# A Minibinder for the UPF0033 Domain Protein of Gluconobacter

The surface that this binder covers on the UPF0033 domain-containing protein of Gluconobacter centers on a helix and the loop leading into it. Proline, methionine, valine and tyrosine form a largely nonpolar patch, with lysines at one end, an arginine and an aspartate at the other, and a second helix alongside. The binder is a helical protein of 90 residues. All structures and outcomes described here are predictions from a structural model, unverified by experiment.

Target sequence: MCVTENETFFIDITEKKCPMTTVYVRAKLDTMTSGQRLEVRLRGTETRKNVGASVKALGHAILADSPVTDSPDLYCLTVKHR

Starting binder: SNRRISARVRRLIRRIVRVMLRAMLANSDDREEIREAARLLDEMARRRARRDPGERSVKRRLLRFALSLGIEFSPEQRRLLLRRVLRLVQ

A model of the two together, with the target as the first chain:
């Protein structure tokens, strides 16, 4: 089925603790379809690494990975669903 | 739909999700977050099983979920999690 081309979804896991961080992101991606984008707001370099590795291992693409302006421990990843 | 998920597969999902929850309890006192994580894992596993219901495929996916979950645990906790899951998937 043809999906809405411009849908971007959001999840904020800054208050979640390991290992729930990857569970929440993977569960959200599982509700989505190919080509849709998920913006993930997260805290900490370890979570950044683990979430990034997890979504890549599932075959998704990381379109962007940057710190949040003026929030030194926060990051935003943009994931494109495979 | 749920019509393609056998009782055997449903029981397998429930048992493995429970094992994963026990591992998460070792790393969190937040019962409410753990209940939510359990619901999300169960929903994800069931959704995937409806799309690809072969028992071997279900077992492989659940083992992969457990491996991914265990990455953030201590080596001892990860080994325990995987041993318990492997007993269920044989």
């Amino acid at each position: 089925m043809c999906v809405t081309e411009n849908e971007t979804f959001f999840i904020d896991i800054t208050e979640k603790k390991c290992p729930m961080t990857t569970v929440y992101v993977r569960a959200k991606l599982d509700t989505m379809t190919s080509g849709q984008r998920l913006e993930v707001r997260l805290r900490g370099t370890e979570t950044r690494k683990n979430v990034g590795a997890s979504v890549k291992a599932l075959g998704h693409a990381i379109l962007a990975d940057s710190p949040v302006t003026d929030s030194p421990d926060l990051y935003c990843l943009t994931v494109k669903h495979r | 739909s749920n019509r393609r998920i056998s009782a055997r597969v449903r029981r397998l999902i429930r048992r493995i999700v429970r094992v994963m929850l026990r591992a998460m309890l070792a790393n969190s006192d937040d019962r409410e977050e753990i209940r939510e994580a359990a619901r999300l894992l169960d929903e994800m596993a069931r959704r995937r099983a409806r799309r690809d219901p072969g028992e071997r495929s279900v077992k492989r996916r659940l083992l992969r979920f457990a491996l991914s979950l265990g990455i953030e645990f201590s080596p001892e906790q990860r080994r325990l999690l995987l041993r318990r899951v492997l007993r269920l998937v044989q």

At the start, binder helix 2 runs along the target from M20 to D30, while helix 3 reaches target P19, R26 and N50. Each candidate is made from the running best and compared with it.

## E33D and R48K

E33D with R48K is evaluated for its effect on binding, and the predicted call is unfavorable. In the starting binder, these helix 2 residues hold opposite ends of the site: E33 rests on target M20, and R48 forms a salt bridge with target D30. Both mutations preserve charge, yet the candidate cannot be placed reliably on the target, so no new contacts explain the loss. The start remains the running best.

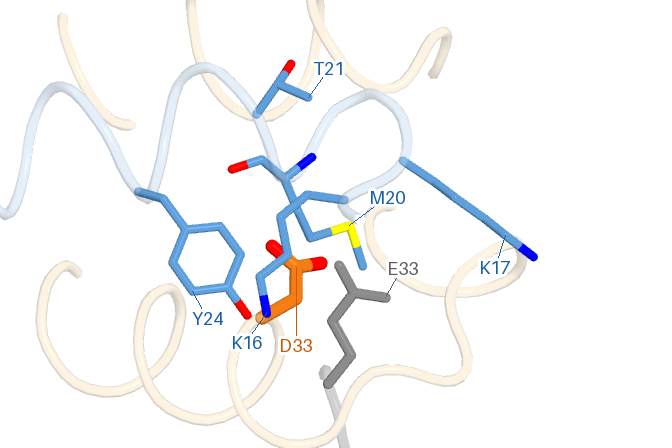
E33D overlaid on the earlier pose near target K16, K17, M20 and Y24, with the old side chain gray, the new one orange and target residues blue. Dashes in these pictures mark polar contacts in a single prediction; the text follows the consensus of the predictions, so the two can differ.

## E72A

Modeling suggests that, upon E72A, the binder gains a great deal of affinity. The helix 3 glutamate lies against target C18, P19 and N50 with no salt bridge to offset its charge. Alanine sits against target T22 instead, and binder M24 and L25 now reach target V23 and M20, respectively. Removing a bulky, charged group from this uncharged spot probably allows a closer fit. E72A is carried forward.

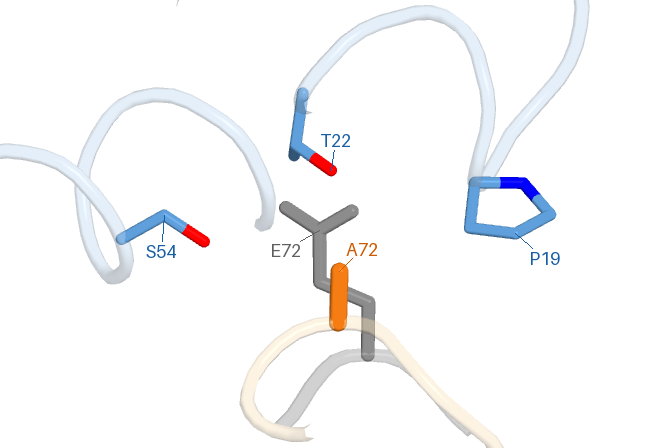
E72A with target P19, T22 and S54, the old binder overlaid on the new pose.

## E33R

Were the binder to take on E33R, the expected result would be a large loss of binding. Glutamate touches target M20, whereas arginine finds no lasting partner. The binder shifts, parting its L25 from target M20 and its L40 from target A27. Repulsion from the nearby target K16 and K17 is a plausible cause. The mutation is dropped.

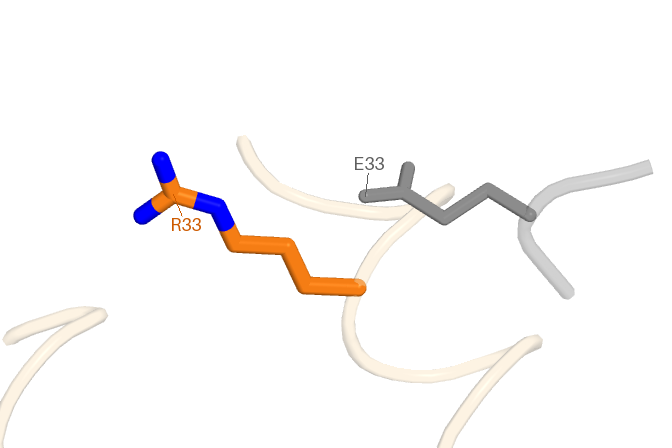
E33R, with the old binder overlaid on the new pose and no target residue close enough to draw.

## N27A and L41I

The predicted effect of N27A with L41I on affinity is beneficial. On helix 1, N27 has no regular partner, but alanine settles against target P19. On helix 2, L41 only grazes target V23, while isoleucine, branched nearer the backbone, packs against it. Binder S28 and E33 gain contacts around the target loop as binder M24 and L25 give up earlier ones. Both mutations appear to suit the nonpolar patch, though their contributions cannot be separated. Both are kept.

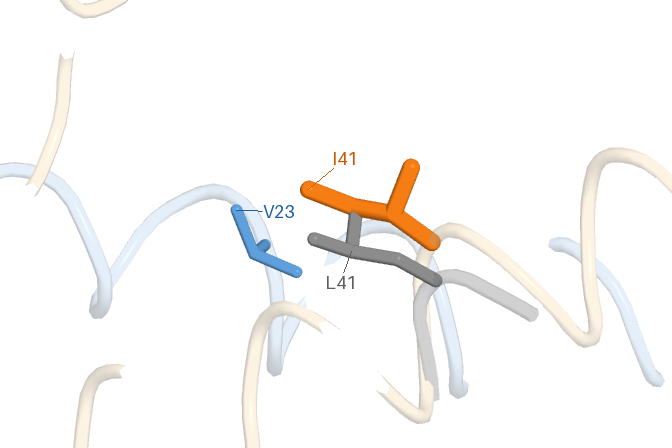
L41I beside target V23.

## E33K and E36L

When E33K and E36L are assessed together, the computed verdict on binding is strongly unfavorable. In the running best, E33 hydrogen-bonds to the backbone of target K17, and its helix 2 neighbor E36 forms a salt bridge with target K16. The candidate has no dependable bound arrangement. Removing two negative charges and adding a positive one beside the target lysines probably spoils the electrostatic match. Neither mutation is kept.

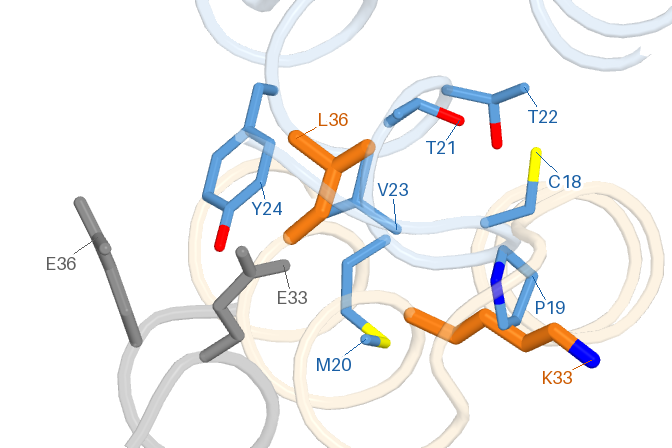
E33K and E36L overlaid on the earlier pose, with target residues C18 through Y24.

## R61F, S68N and E76R

Modeling suggests that the binder gains affinity upon R61F, S68N and E76R. On helix 3, S68 hydrogen-bonds to target R26. The longer asparagine instead engages the second target helix, bonding to the side chain and backbone of S54 and resting on L58. Binder F61 only brushes target R26, and position 76, on helix 4, stays out of the interface.

Binder A72 also picks up target P19 and N50, while R48 loses its salt bridge to target D30. The asparagine's bonds are the most visible explanation, but this candidate does not isolate them. All three mutations join the running best.

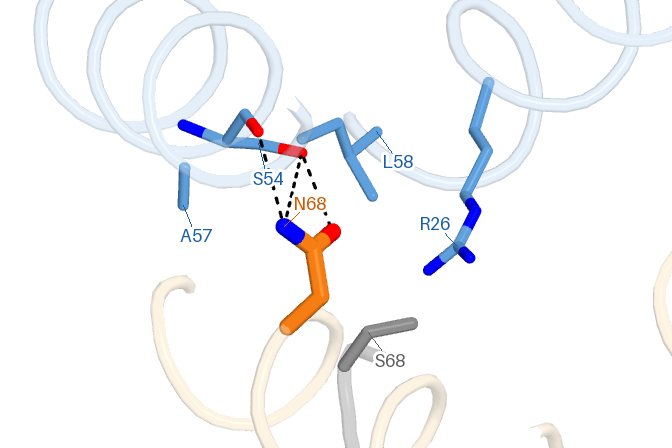
S68N among target R26, S54, A57 and L58.

## V19I, E33G and I34A

Were the binder to adopt V19I, E33G and I34A, predicted binding would be about the same. Position 19, on helix 1, has no steady contact either way. Glycine gives up the hold of E33 on target K16, K17 and M20 but bonds to target Y24 through its backbone, and A34 scarcely reaches target M20, which I34 packs against. New contacts from binder D30 to target M20 and binder E36 to target Y24 may compensate. The running best stands.

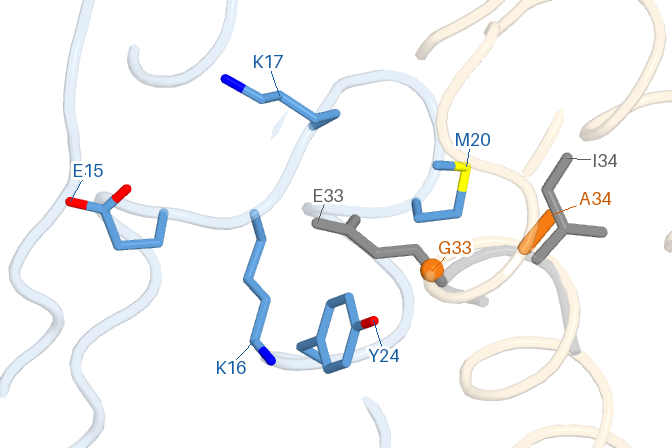
E33G and I34A near target K16, K17, M20 and Y24.

## I71Q

The modeled effect of I71Q on affinity is detrimental. On helix 3, isoleucine covers target A53 and S54, whereas glutamine only skims target N50 and A53. Nearby, binder N68 loses target L58 and binder A72 loses target N50. These small target residues seem to prefer a branched hydrocarbon to a flexible polar side chain. I71 stays.

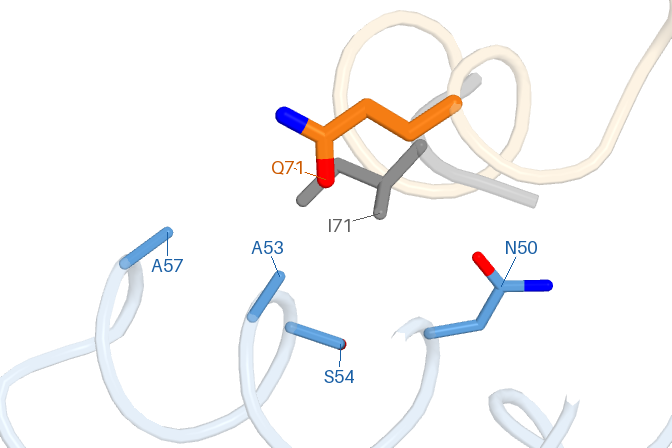
I71Q facing target N50, A53, S54 and A57.

## S28Y, E33D and R47E

S28Y, E33D and R47E are evaluated as a set, and the predicted call on binding is unfavorable. Tyrosine at loop position 28 keeps target M20 and adds K17. The shorter D33 contacts target M20 and Y24 but no longer the lysines. On helix 2, R47E removes the salt bridge to target D30 and brings a like charge to that end of the site. This reversal is a likely contributor, though not a proven one. The set is discarded.

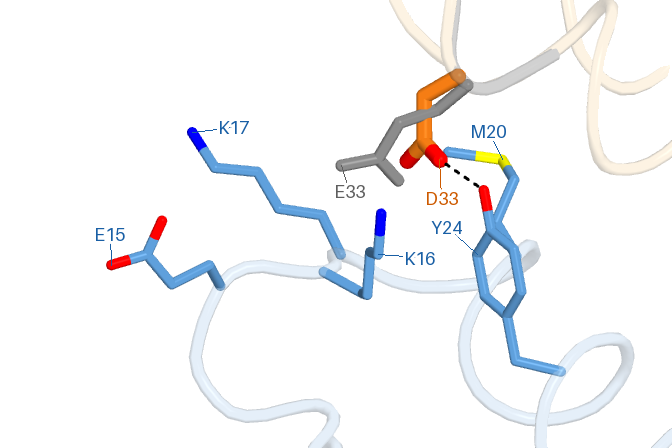
E33D beside target K16, K17, M20 and Y24.

## N2M, M44I and F65L

Modeling suggests that the binder roughly retains its affinity upon N2M, M44I and F65L. Position 2 lies outside the interface. On helix 2, isoleucine covers target R26, A27 and D30 just as methionine does. On helix 3, leucine loses most of the phenylalanine's contact with target R26, perhaps offset as binder N68 bonds to that arginine and L69 meets target V23. None is carried forward.

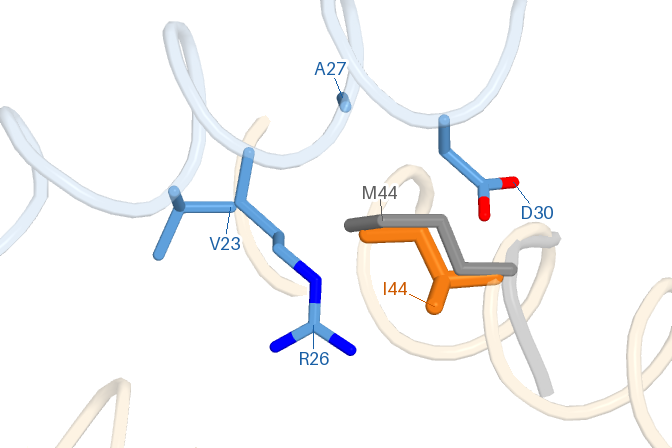
M44I over target V23, R26, A27 and D30.

## E33G, L40A and A72G

With E33G, L40A and A72G, the expected result would be little change in binding. G33 again keeps only a backbone bond to target Y24. Binder L40 spans target V23, Y24 and A27, while alanine hardly reaches that patch, and G72 loosens the contact with target P19 and N50. Binder D30 gains target M20, but the contacts do not explain why so much trimming is tolerated. The running best is unchanged.

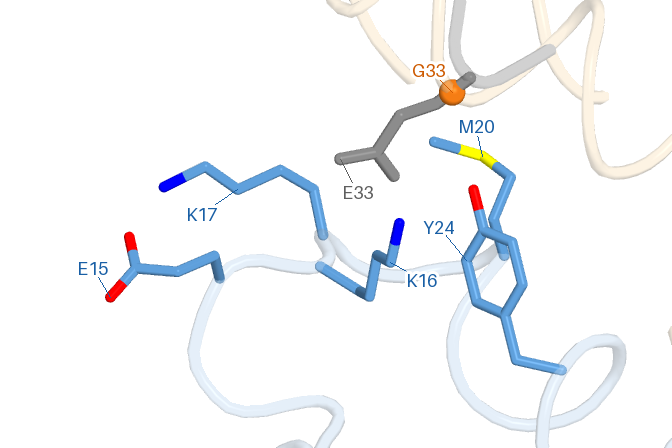
E33G with target E15, K16, K17, M20 and Y24.

## D30M and I41D

The predicted effect of D30M with I41D on affinity is severely detrimental. In the running best, binder loop residue D30 forms a salt bridge with target K17, and I41 lies against target V23. The candidate yields no trustworthy pose. Burying a carboxylate against valine is probably costly, although the lost salt bridge may also count. Both mutations are rejected.

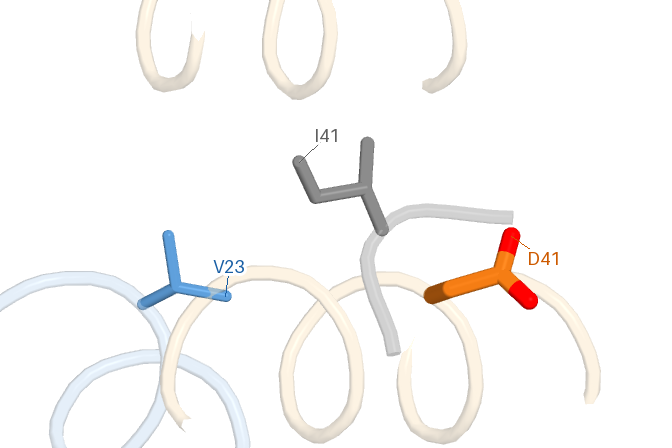
I41D overlaid on the earlier pose beside target V23.

## D30Q

D30Q is assessed alone, and the computed call on binding is neutral. Glutamine gives up the salt bridge to target K17 but still lies against that lysine and adds target M20. The bridge thus seems dispensable, which points toward I41D as the main liability of the previous candidate. The running best keeps its D30.

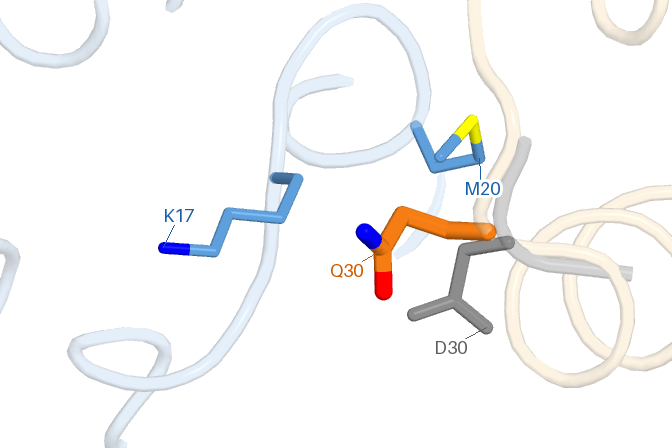
Binder D30Q next to target K17 and M20.

## I34A, F65L and Q77D

Modeling suggests that affinity holds about steady upon I34A, F65L and Q77D. The smaller A34 and L65 keep only glancing contact with target M20 and R26, respectively, and position 77, on helix 4, has no partner before or after. Hydrogen bonds from binder E36 to target Y24 and from N68 to target R26 may make up for the lighter packing. The mutations are not retained.

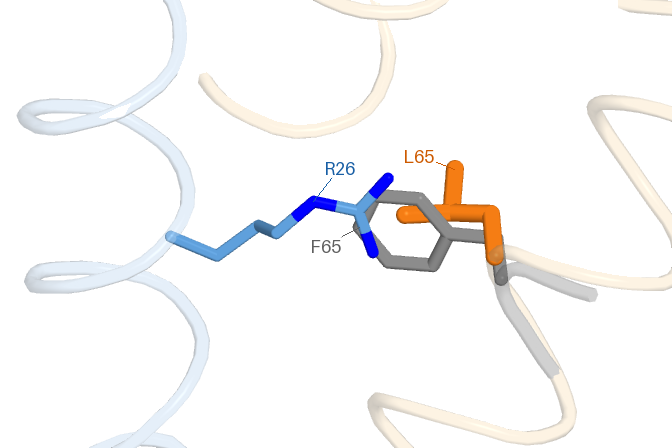
F65L beside target R26.

## E33N and F73S

Were the binder to take on E33N and F73S, the predicted result would be a large loss of binding. Asparagine hydrogen-bonds to target K16 and Y24 but lacks the glutamate's contacts with target K17 and M20. In the loop after helix 3, serine barely reaches target P19, on which F73 rests. Aromatic rings pair well with proline, and position 33 tolerates glycine in other candidates, so F73S is the likelier cause, though asparagine may carry its own cost. Neither is kept.

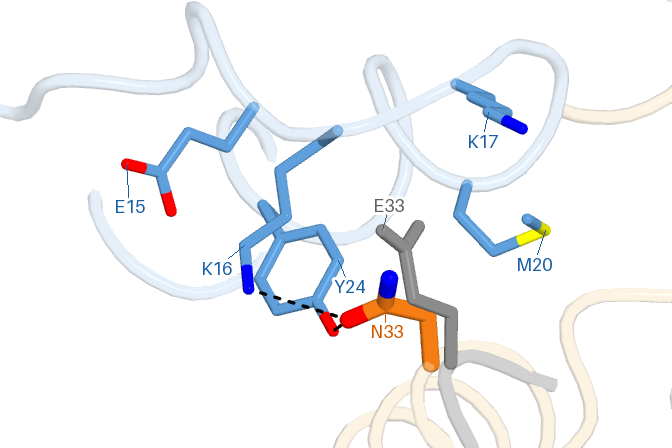
E33N near target K16, K17, M20 and Y24.

## N68T

The expected effect of N68T on affinity is detrimental. Threonine still touches target L58 but loses the hydrogen bonds to target S54, probably because it lacks the reach of the amide. Binder R64 also comes near the like-charged target R82. This single mutation supports a role for N68, which stays.

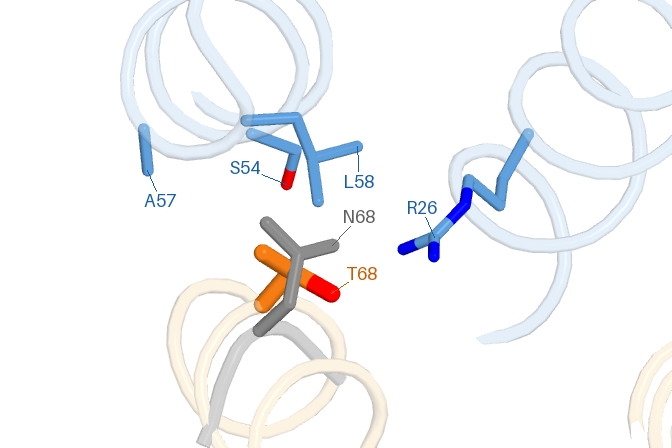
N68T among target R26, S54, A57 and L58.

## E33G, I34A and E36D

E33G, I34A and E36D are evaluated together, and the predicted call on binding is neutral. G33 lets go of the target lysines, both G33 and A34 merely graze target M20, and D36 touches target Y24 as lightly as E36 does. Binder D30 again meets target M20, possibly filling in for the shortened side chains, while I71 loses target S54. The running best stands.

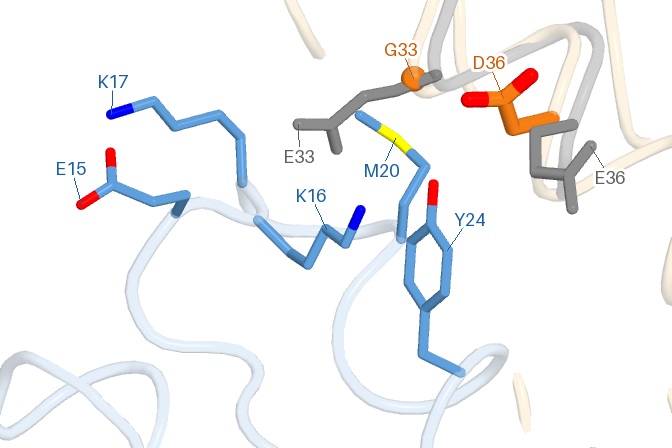
E33G and E36D near target K16, K17, M20 and Y24.

## The Design with N27A, L41I, R61F, S68N, E72A and E76R

The best design overall carries these six mutations. It is predicted to bind far better than the start, and its interface is modeled with confidence.

Final sequence: SNRRISARVRRLIRRIVRVMLRAMLAASDDREEIREAARLIDEMARRRARRDPGERSVKRFLLRFALNLGIAFSPRQRRLLLRRVLRLVQ

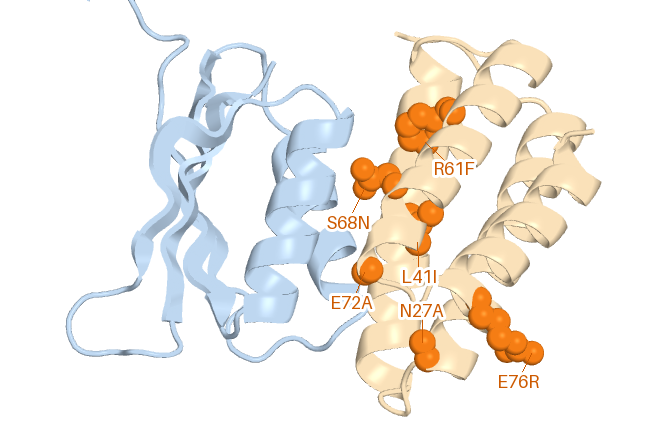
The whole final complex, with the target pale blue, the binder pale orange and side chains that differ from the start as orange spheres.

## What the Target Wants

The predictions favor nonpolar cover for target P19 and V23, supplied by binder A27, I41, A72 and F73. The clearest single gain comes from a small, uncharged residue at 72. Against the second target helix, they favor asparagine at 68 for hydrogen bonds to target S54, and isoleucine at 71 for packing. Binder R47 opposite target D30 also appears worth keeping. Binder positions 30, 34, 40, 44 and 65 are more forgiving, though most are tested only in combination.

The predictions disfavor glutamate at binder position 72, glutamine at 71, threonine at 68 and, less certainly, a charge at 41 or loss of the ring at 73. At binder position 33 they accept glutamate or glycine, while aspartate and asparagine appear only in poorer combinations. A positive charge there, facing target K16 and K17, is best avoided.